Interviewer: The target is a carboxypeptidase regulatory-like domain-containing protein from Pirellulales.

Target sequence: MARWLLIIAAALMAGCGGGDGAMQVTGVVTDAGGTPIPCEGGMILFQPATTGESTSGKHATGEVKPDGTFTMMTRIPGDGMQQGQYKVVLQLWKNYDKQELAVPKKYGDAATTPLEATVDGDHTHFEFKVEP

Starting binder: MKKKYKLKYLYATGLDEKILEKIEEKLKKVSKENPKEMFKELLKILKELGFKNIAKNIFDLEYLASIELVFYEGKKYFFNVEFEEEN

Modelled complex:
Amino acid sequence: MARWLLIIAAALMAGCGGGDGAMQVTGVVTDAGGTPIPCEGGMILFQPATTGESTSGKHATGEVKPDGTFTMMTRIPGDGMQQGQYKVVLQLWKNYDKQELAVPKKYGDAATTPLEATVDGDHTHFEFKVEP
Amino acid sequence: MKKKYKLKYLYATGLDEKILEKIEEKLKKVSKENPKEMFKELLKILKELGFKNIAKNIFDLEYLASIELVFYEGKKYFFNVEFEEEN
């Protein structure tokens, strides 16, 4: 149980011991019923919510695919992200050319988004249920 | 004395390395008084090279830059960029 080495979609736990390293973080965005929101895709941003002693306040980003799935990176694909508390900013585009959003604008601003995430050894896969 | 900012780091997922190097080379010649102005220069360079952008500017007080969703030749790219205080 504690030894599986893959990031998986289920709420399974990675080992607790390696807190200094970058975490492989994935997730999915759905409506309240767990269904992918119709979209051409978008962007998700984990913005540090606090700065405490941890000075690891570096944001991470991910492409949200049309099926709602995403994988976080800090600089390049595969490098993961730091542990911490984050505000989660989300923009999904129903249509890129018309700039039509698939979710309310409040998700697209750190000041108004209701989405949050705590990233640590126990929480590396996230399901965000949003209002379309 | 006014602060100046310069490019620290630039990456774009999936972009041809030669194109990315050209963007980086141009942006390395730029020095501006704040990160927002540096970001505007990046957008200007992208437009000159033919990128169509759909941008949301997310700036961090720690010189971290926003991420842009940018289209080029029917493909979309995400840029990660950092600026740092010069001198």
């Amino acid at each position: 149980m504690a030894r599986w080495l893959l990031i998986i979609a289920a709420a399974l736990m990675a080992g607790c011991g390696g807190g200094d390293g970058a975490m492989q973080v994935t997730g999915v965005v759905t409506d309240a019923g767990g269904t992918p929101i119709p979209c051409e895709g978008g962007m998700i941003l984990f913005q540090p919510a606090t700065t405490g002693e941890s000075t690891s306040g570096k944001h991470a980003t991910g492409e949200v695919k049309p099926d709602g799935t995403f994988t976080m990176m800090t600089r390049i694909p595969g490098d993961g992200m730091q542990q911490g508390q984050y505000k989660v900013v989300l923009q999904l585009w129903k249509n890129y050319d018309k700039q039509e959003l698939a979710v309310p604008k409040k998700y697209g601003d750190a000041a108004t988004t209701p989405l949050e995430a705590t990233v640590d050894g126990d929480h590396t896969h996230f399901e965000f249920k949003v209002e379309p | 004395m006014k602060k100046k900012y310069k490019l620290k780091y630039l990456y774009a997922t999936g972009l041809d390395e030669k194109i990315l190097e050209k963007i980086e080379e141009k942006l390395k010649k730029v020095s501006k008084e704040n990160p927002k102005e540096m970001f505007k220069e990046l957008l200007k360079i992208l437009k000159e090279l033919g990128f169509k952008n759909i941008a949301k500017n997310i700036f961090d007080l720690e010189y971290l830059a926003s991420i842009e969703l940018v289209f080029y030749e029917g493909k979309k790219y995400f840029f990660n960029v950092e600026f740092e205080e010069e001198n």

Designer: All structures and effects here are predicted, and none rests on measured binding.

Interviewer: Does mutating the binder's tyrosine 9 to phenylalanine and leucine 64 to tyrosine favour binding or disfavour it?

Designer: Favours it, by prediction, so this variant becomes the reference. The binder shifts, and Phe9 stays against target Arg75 without the tyrosine's hydrogen bond to its backbone. Tyr64 replaces leucine against target His59. Pairing those rings may help, but neither mutation is tested alone.

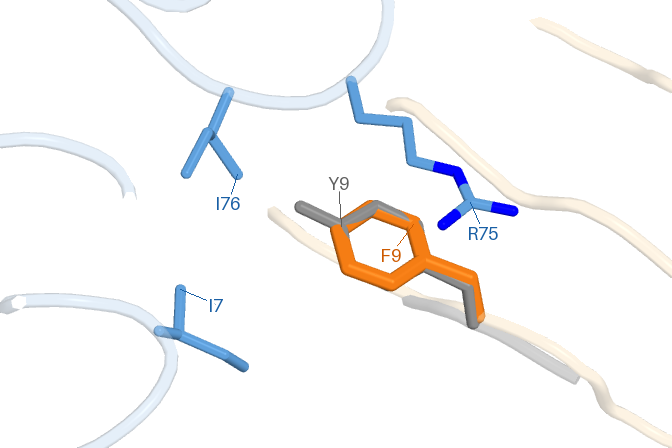
Tyrosine 9 to phenylalanine near target Arg75 and Ile76, with the old side chain gray, the new orange and target residues blue. Throughout, dashed lines are the polar contacts of just the one model drawn; only those that persist from model to model count as bonds in the text.

Interviewer: Is phenylalanine 59 to alanine, with aspartate 60 to glycine, a gain, a loss or neutral?

Designer: A predicted loss. Neither original residue holds a steady contact, while Ala59 meets target Leu45 and Gly60 grazes target His59. These contacts don't explain the decline.

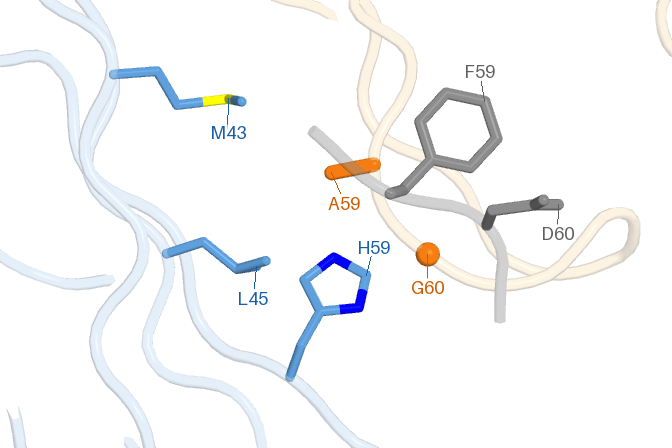
Phenylalanine 59 to alanine and aspartate 60 to glycine, with target Met43, Leu45 and His59.

Interviewer: Do aspartate 60 to glycine, isoleucine 67 to methionine and leucine 69 to isoleucine bring stronger binding?

Designer: No, modelled binding roughly matches the reference, which stays. Gly60 and Met67 only brush target His59 and Met43, respectively, and position 69 loses touch with target Gly42. Small gains and losses may cancel.

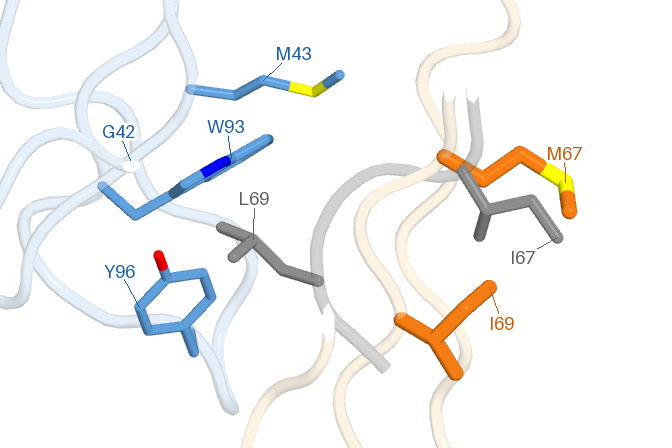
Leucine 69 to isoleucine and isoleucine 67 to methionine, with target Gly42, Met43 and Tyr96.

Interviewer: What do tyrosine 11 to glutamate, glutamate 21 to tryptophan and asparagine 57 to lysine do to binding?

Designer: They greatly weaken predicted binding, leaving no reliable placement for the binder. Tyr11, on the first strand, lies against target Ile76 and Pro77 in the reference. A charged glutamate probably suits that greasy patch poorly, though the other mutations may contribute.

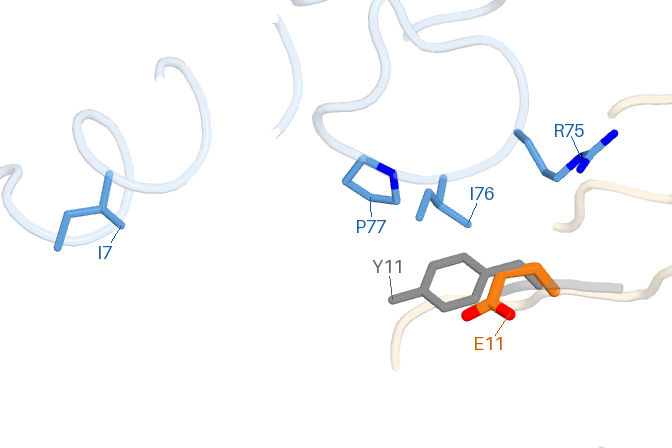
Tyrosine 11 to glutamate, with target Arg75, Ile76 and Pro77.

Interviewer: Do glutamate 21 to leucine, isoleucine 58 to leucine and glutamate 82 to alanine favour binding?

Designer: They heavily disfavour it in the prediction, and the docking is again uncertain. Ile58 nestles among target Met43, Leu45, Val89 and Gln91, where leucine's different branching might fit badly. Alanine also cannot replace Glu82's salt bridge to target Arg75.

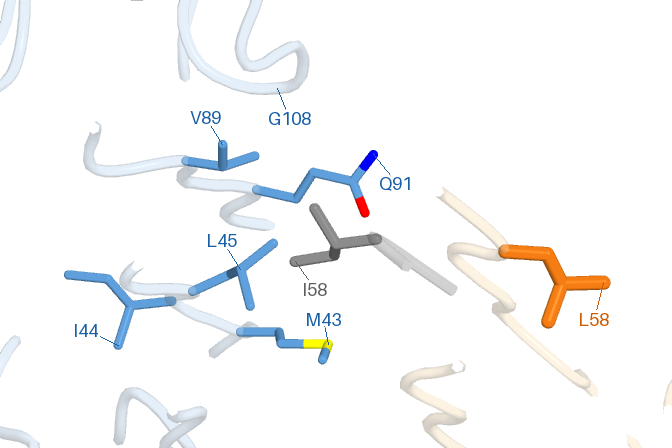
Isoleucine 58 to leucine, overlaid on the earlier pose, with target Met43, Leu45, Val89 and Gln91.

Interviewer: How would you label phenylalanine 9 to tyrosine, threonine 13 to tyrosine, lysine 28 to arginine and leucine 61 to isoleucine?

Designer: As a computed loss. Tyr9 keeps the contact with target Arg75, and Arg28 stays off the interface. In a shifted pose, Tyr13 adds target Met73 and Ile61 adds target Gln47, so extra contacts need not mean improvement.

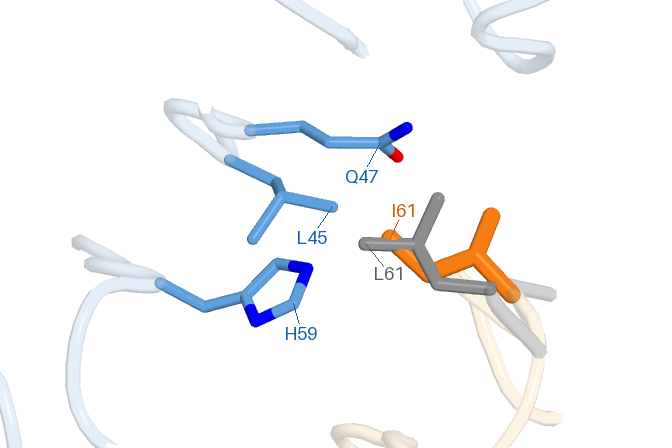
Leucine 61 to isoleucine, with target Leu45, Gln47 and His59.

Interviewer: Is binding stronger with phenylalanine 9 to leucine, tyrosine 11 to glycine, asparagine 53 to valine and phenylalanine 71 to methionine?

Designer: No, it is expected to weaken. Three rings disappear, along with their packing on target Arg75, Ile76, Pro77 and Tyr96. The binder moves and Gly11 forms a backbone hydrogen bond with target Arg75, apparently too little compensation.

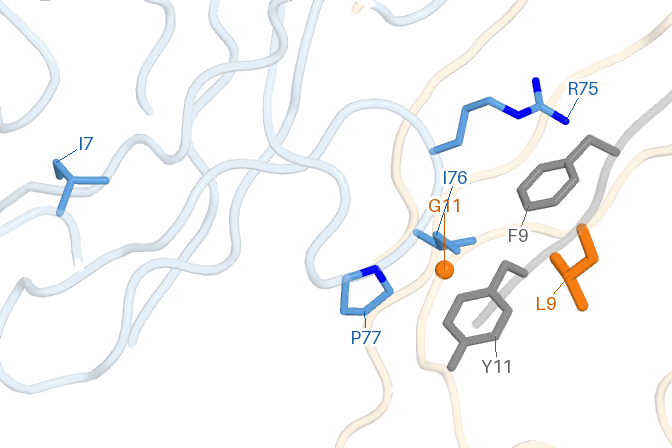
Tyrosine 11 to glycine and phenylalanine 9 to leucine, with target Arg75, Ile76 and Pro77.

Interviewer: What happens with glutamate 33 to lysine, isoleucine 54 to valine and glutamate 68 to methionine?

Designer: Predicted binding strengthens, and all three carry forward. The pose changes, and where Glu68 meets only target Met43, Met68 also reaches Gly42 and Tyr96. An uncharged, flexible chain plausibly suits that largely nonpolar surface. Val54 skims target Gln99, and Lys33 makes no lasting contact.

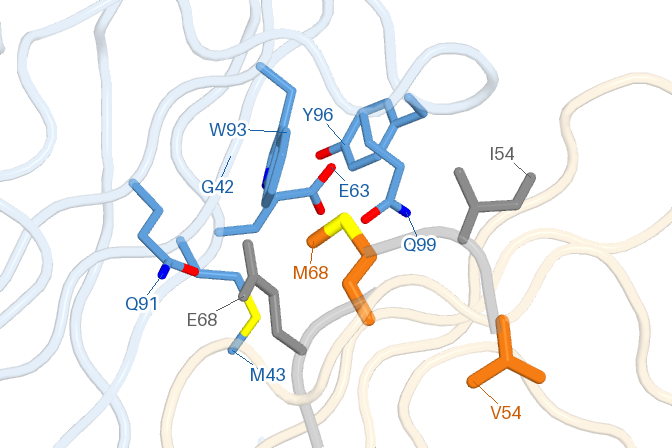
Glutamate 68 to methionine and isoleucine 54 to valine, with target Gly42, Met43, Tyr96 and Gln99.

Interviewer: Do lysine 56 to histidine, phenylalanine 59 to alanine and leucine 69 to isoleucine favour or disfavour binding?

Designer: The prediction favours them, making this the reference. Phe59's broad contact with target Met43, Ile44, Leu45 and Val89 gives way to Ala59 against Leu45 and His59. Ile69 now covers target Gly42, Met43 and Tyr96, while His56 is marginal. Binder Lys52 gains a salt bridge to target Asp97, and Val54 a backbone bond to Gln99. The smaller residue may let the second strand reseat, though its earlier loss suggests context matters.

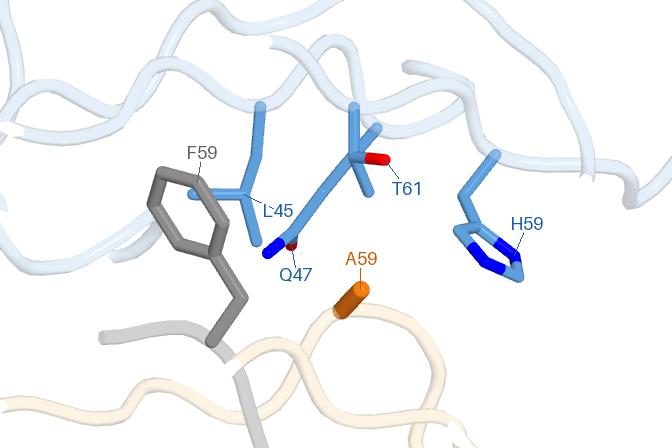
Phenylalanine 59 to alanine, with target Leu45, His59 and Thr61.

Interviewer: Gain, loss or neutral for phenylalanine 9 to tyrosine, histidine 56 to lysine and alanine 59 to phenylalanine?

Designer: A large predicted loss. Tyr9 regains its bond to target Arg75 and Phe59 much of its packing, but the binder shifts, losing second-strand contacts with target Asp97, Tyr96 and Trp93. The bulky Phe59 may prevent that seating.

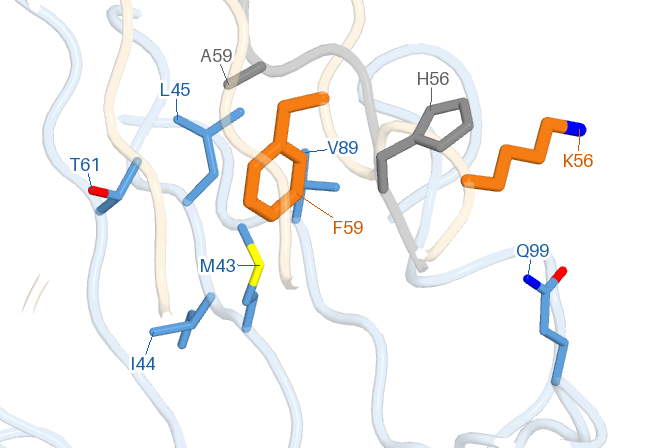
Alanine 59 to phenylalanine and histidine 56 to lysine, with target Met43, Leu45, Val89 and Gln99.

Interviewer: Do aspartate 60 to glycine and leucine 61 to glutamate strengthen binding?

Designer: No, modelled binding weakens. Position 60 leaves target His59, and binder Ile58 loses its backbone bond to target Gln47. Neither residue at 61 contacts the target steadily. The pair may unsettle the end of the second strand.

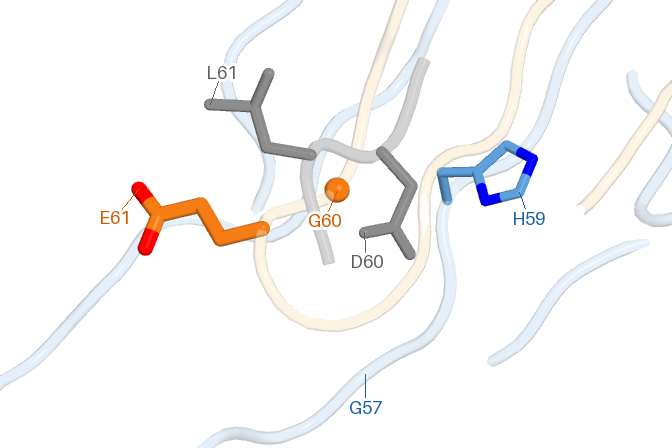
Aspartate 60 to glycine and leucine 61 to glutamate, with target Gly57 and His59.

Interviewer: What is the effect of alanine 55 to tryptophan, phenylalanine 71 to isoleucine and glutamate 82 to tyrosine?

Designer: Computed binding drops sharply. Trp55 reaches beyond target Trp93 to Met43 and Gln91, but the strand's backbone bonds to target Gln99 and Gln47 vanish, perhaps through crowding. Tyr82 forfeits salt bridges to target Lys58 and Arg75, while Ile71 stays on Tyr96.

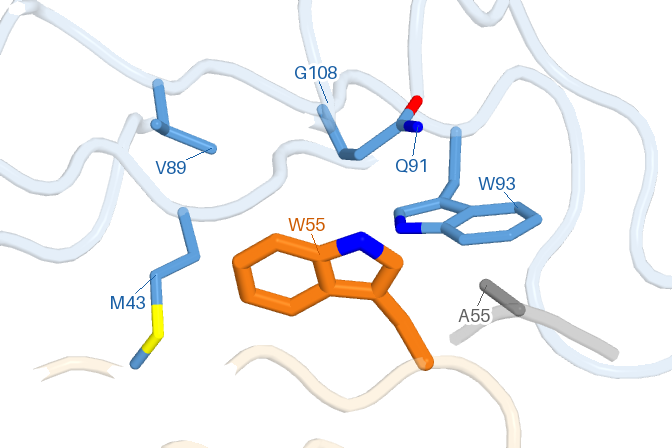
Alanine 55 to tryptophan, with target Met43, Gln91 and Trp93.

Interviewer: Do lysine 36 to glutamate, leucine 61 to glutamate and isoleucine 67 to methionine favour binding?

Designer: They do in the model, giving a new reference. On the third strand, Met67 keeps target Met43 and Thr61 and trades Leu45 for Gly62. Its longer reach may suit this pose, although both glutamates could act indirectly from outside the interface.

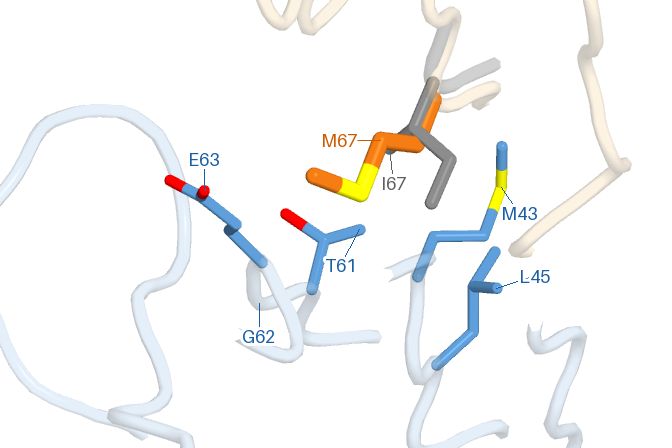
Isoleucine 67 to methionine, with target Met43, Leu45, Thr61 and Gly62.

Interviewer: What label fits phenylalanine 9 to glutamate, alanine 55 to leucine and alanine 59 to isoleucine?

Designer: A large loss, as predicted. Glu9 swaps packing on target Arg75 for a salt bridge, while binder Asn80 loses its bond to that arginine's backbone. Leu55 and Ile59 reach nothing beyond the alanines' partners, so their bulk may simply get in the way.

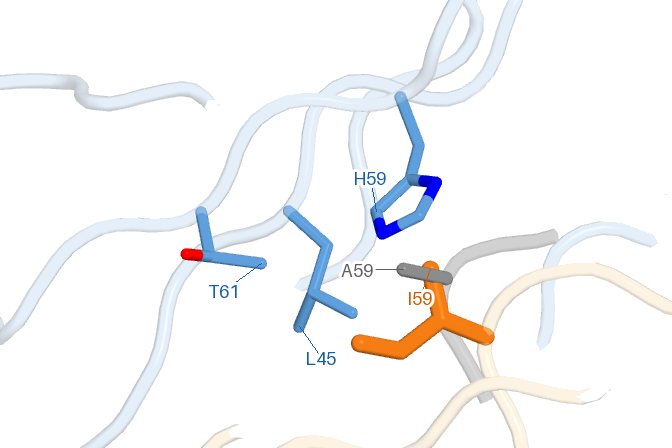
Alanine 59 to isoleucine, with target Leu45, His59 and Thr61.

Interviewer: Do valine 54 to isoleucine, phenylalanine 71 to methionine and phenylalanine 78 to tryptophan tighten binding?

Designer: No, predicted binding is about level, and the reference stands. Ile54 keeps the backbone bond to target Gln99 and touches Tyr96, which Met71 leaves. Trp78 stays on target Glu63 and bonds to Gly42's backbone, possibly evening the trade.

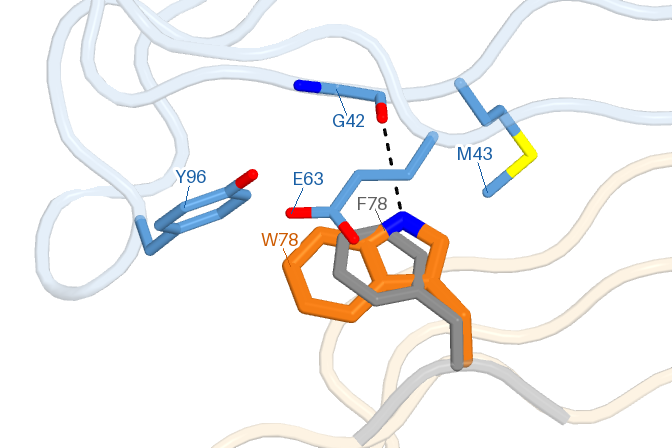
Phenylalanine 78 to tryptophan, with target Gly42, Met43 and Glu63.

Interviewer: What do valine 30 to lysine and aspartate 60 to glycine do?

Designer: Nothing notable; computed binding holds steady, and neither is kept. Position 30 lies off the interface. Gly60 gives up target His59 and binder Asn57 loses a bond to Gln91, while Ala59 picks up target Gln47.

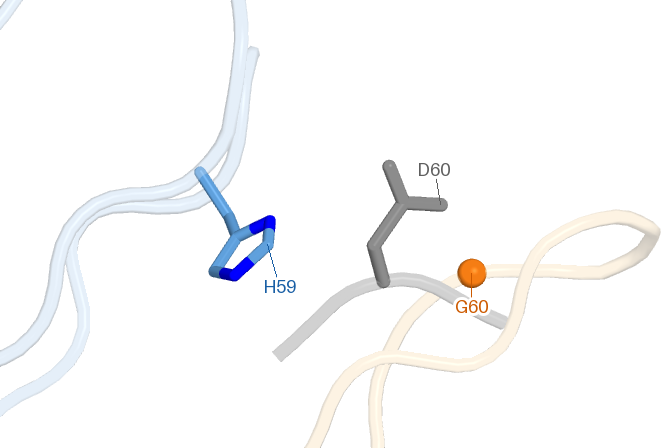
Aspartate 60 to glycine, with target His59.

Interviewer: Do aspartate 60 to glycine, tyrosine 63 to proline, serine 66 to tyrosine and valine 70 to glycine favour binding?

Designer: Yes, by prediction, and this becomes the reference. Unlike the tyrosine, Pro63 rests on target His59, from which Gly60 largely withdraws. Positions 66 and 70 make no steady contact, but binder Lys76 gains a salt bridge to target Glu63. Glycine and proline may together reshape the loop, since Gly60 accompanies no earlier gain.

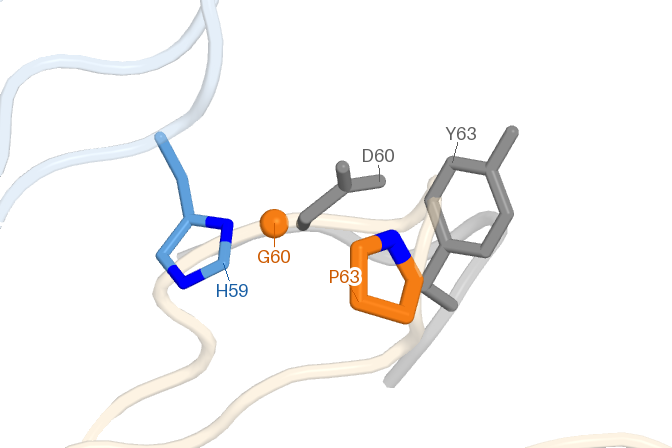
Tyrosine 63 to proline and aspartate 60 to glycine, with target His59.

Interviewer: Are valine 54 to proline, asparagine 57 to leucine and alanine 59 to leucine a gain, a loss or neutral?

Designer: A large modelled loss. Proline has no backbone hydrogen to donate, and position 54 loses target Gln99 and Tyr96. Leu57 cannot reproduce asparagine's hydrogen bonds to target Gln91 and Gly108. Leu59 touches more surface, but neighbouring Ile58 loses its bond to target Gln47. All three could disturb the strand.

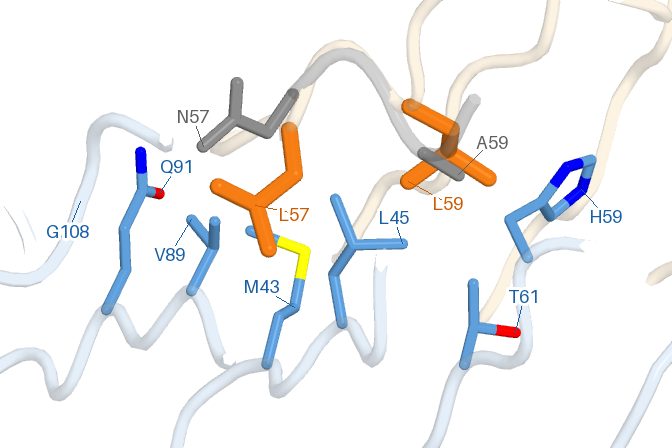
Asparagine 57 to leucine and alanine 59 to leucine, with target Leu45, His59, Gln91 and Gly108.

Interviewer: Do valine 54 to alanine and alanine 59 to serine bring stronger binding?

Designer: No, it is predicted to be far weaker. Ala54 retains valine's contacts, but Ser59 leaves target His59, as does binder Pro63, and Ile58's bond to target Gln47 goes. Serine may be too polar here, or alanine may support the strand less well than valine.

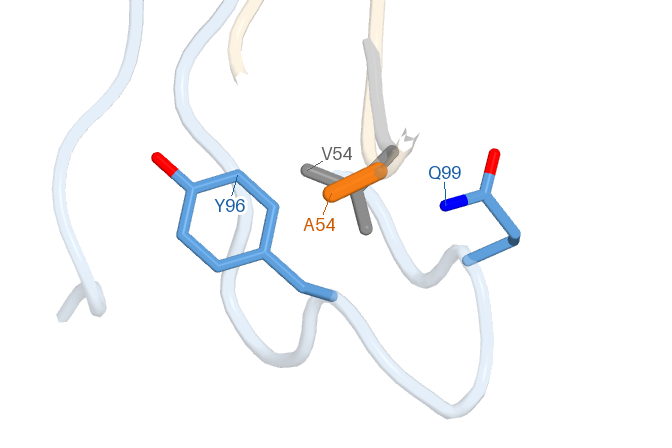
Valine 54 to alanine, with target Tyr96 and Gln99.

Interviewer: Which design comes out best overall?

Designer: The variant that introduces Pro63. It has a confidently modelled interface and far better predicted binding than the start.

Its sequence: MKKKYKLKFLYATGLDEKILEKIEEKLKKVSKKNPEEMFKELLKILKELGFKNVAHNIAGEEPYAYMMIGFYEGKKYFFNVEFEEEN

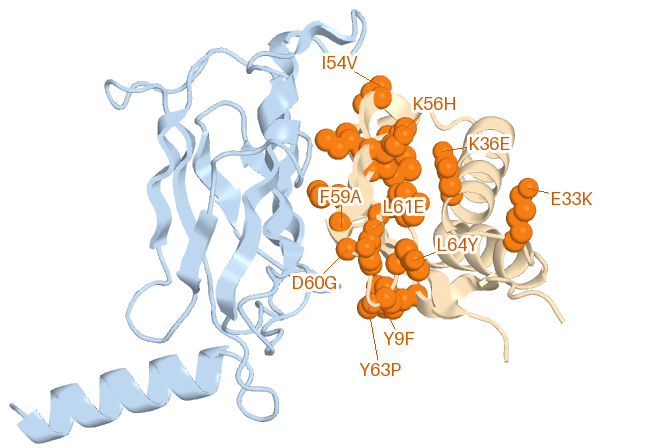
The whole complex, with the target pale blue, the binder pale orange and side chains that differ from the start as orange spheres.

Interviewer: What does this target want from a binder?

Designer: The predictions favour a closely seated second strand, with backbone bonds from binder positions 54 and 58 to target Gln99 and Gln47. They prefer valine or isoleucine at 54, alanines at 55 and 59, a hydrogen-bonding Asn57, and Lys52 opposite target Asp97.

They also favour nonpolar Met67 and Ile69 over target Met43, Pro63 on target His59, and rings at binder positions 9 and 11 against target Arg75, Ile76 and Pro77. On the fourth strand, Lys76 and Glu82 complement target Glu63 and Arg75.

In this pose, they argue against bulk at binder positions 55 and 59, serine at 59, proline or alanine at 54, acids at 9 and 11, and removing Glu82's charge. Because the mutations come in groups, each of these preferences is an inference.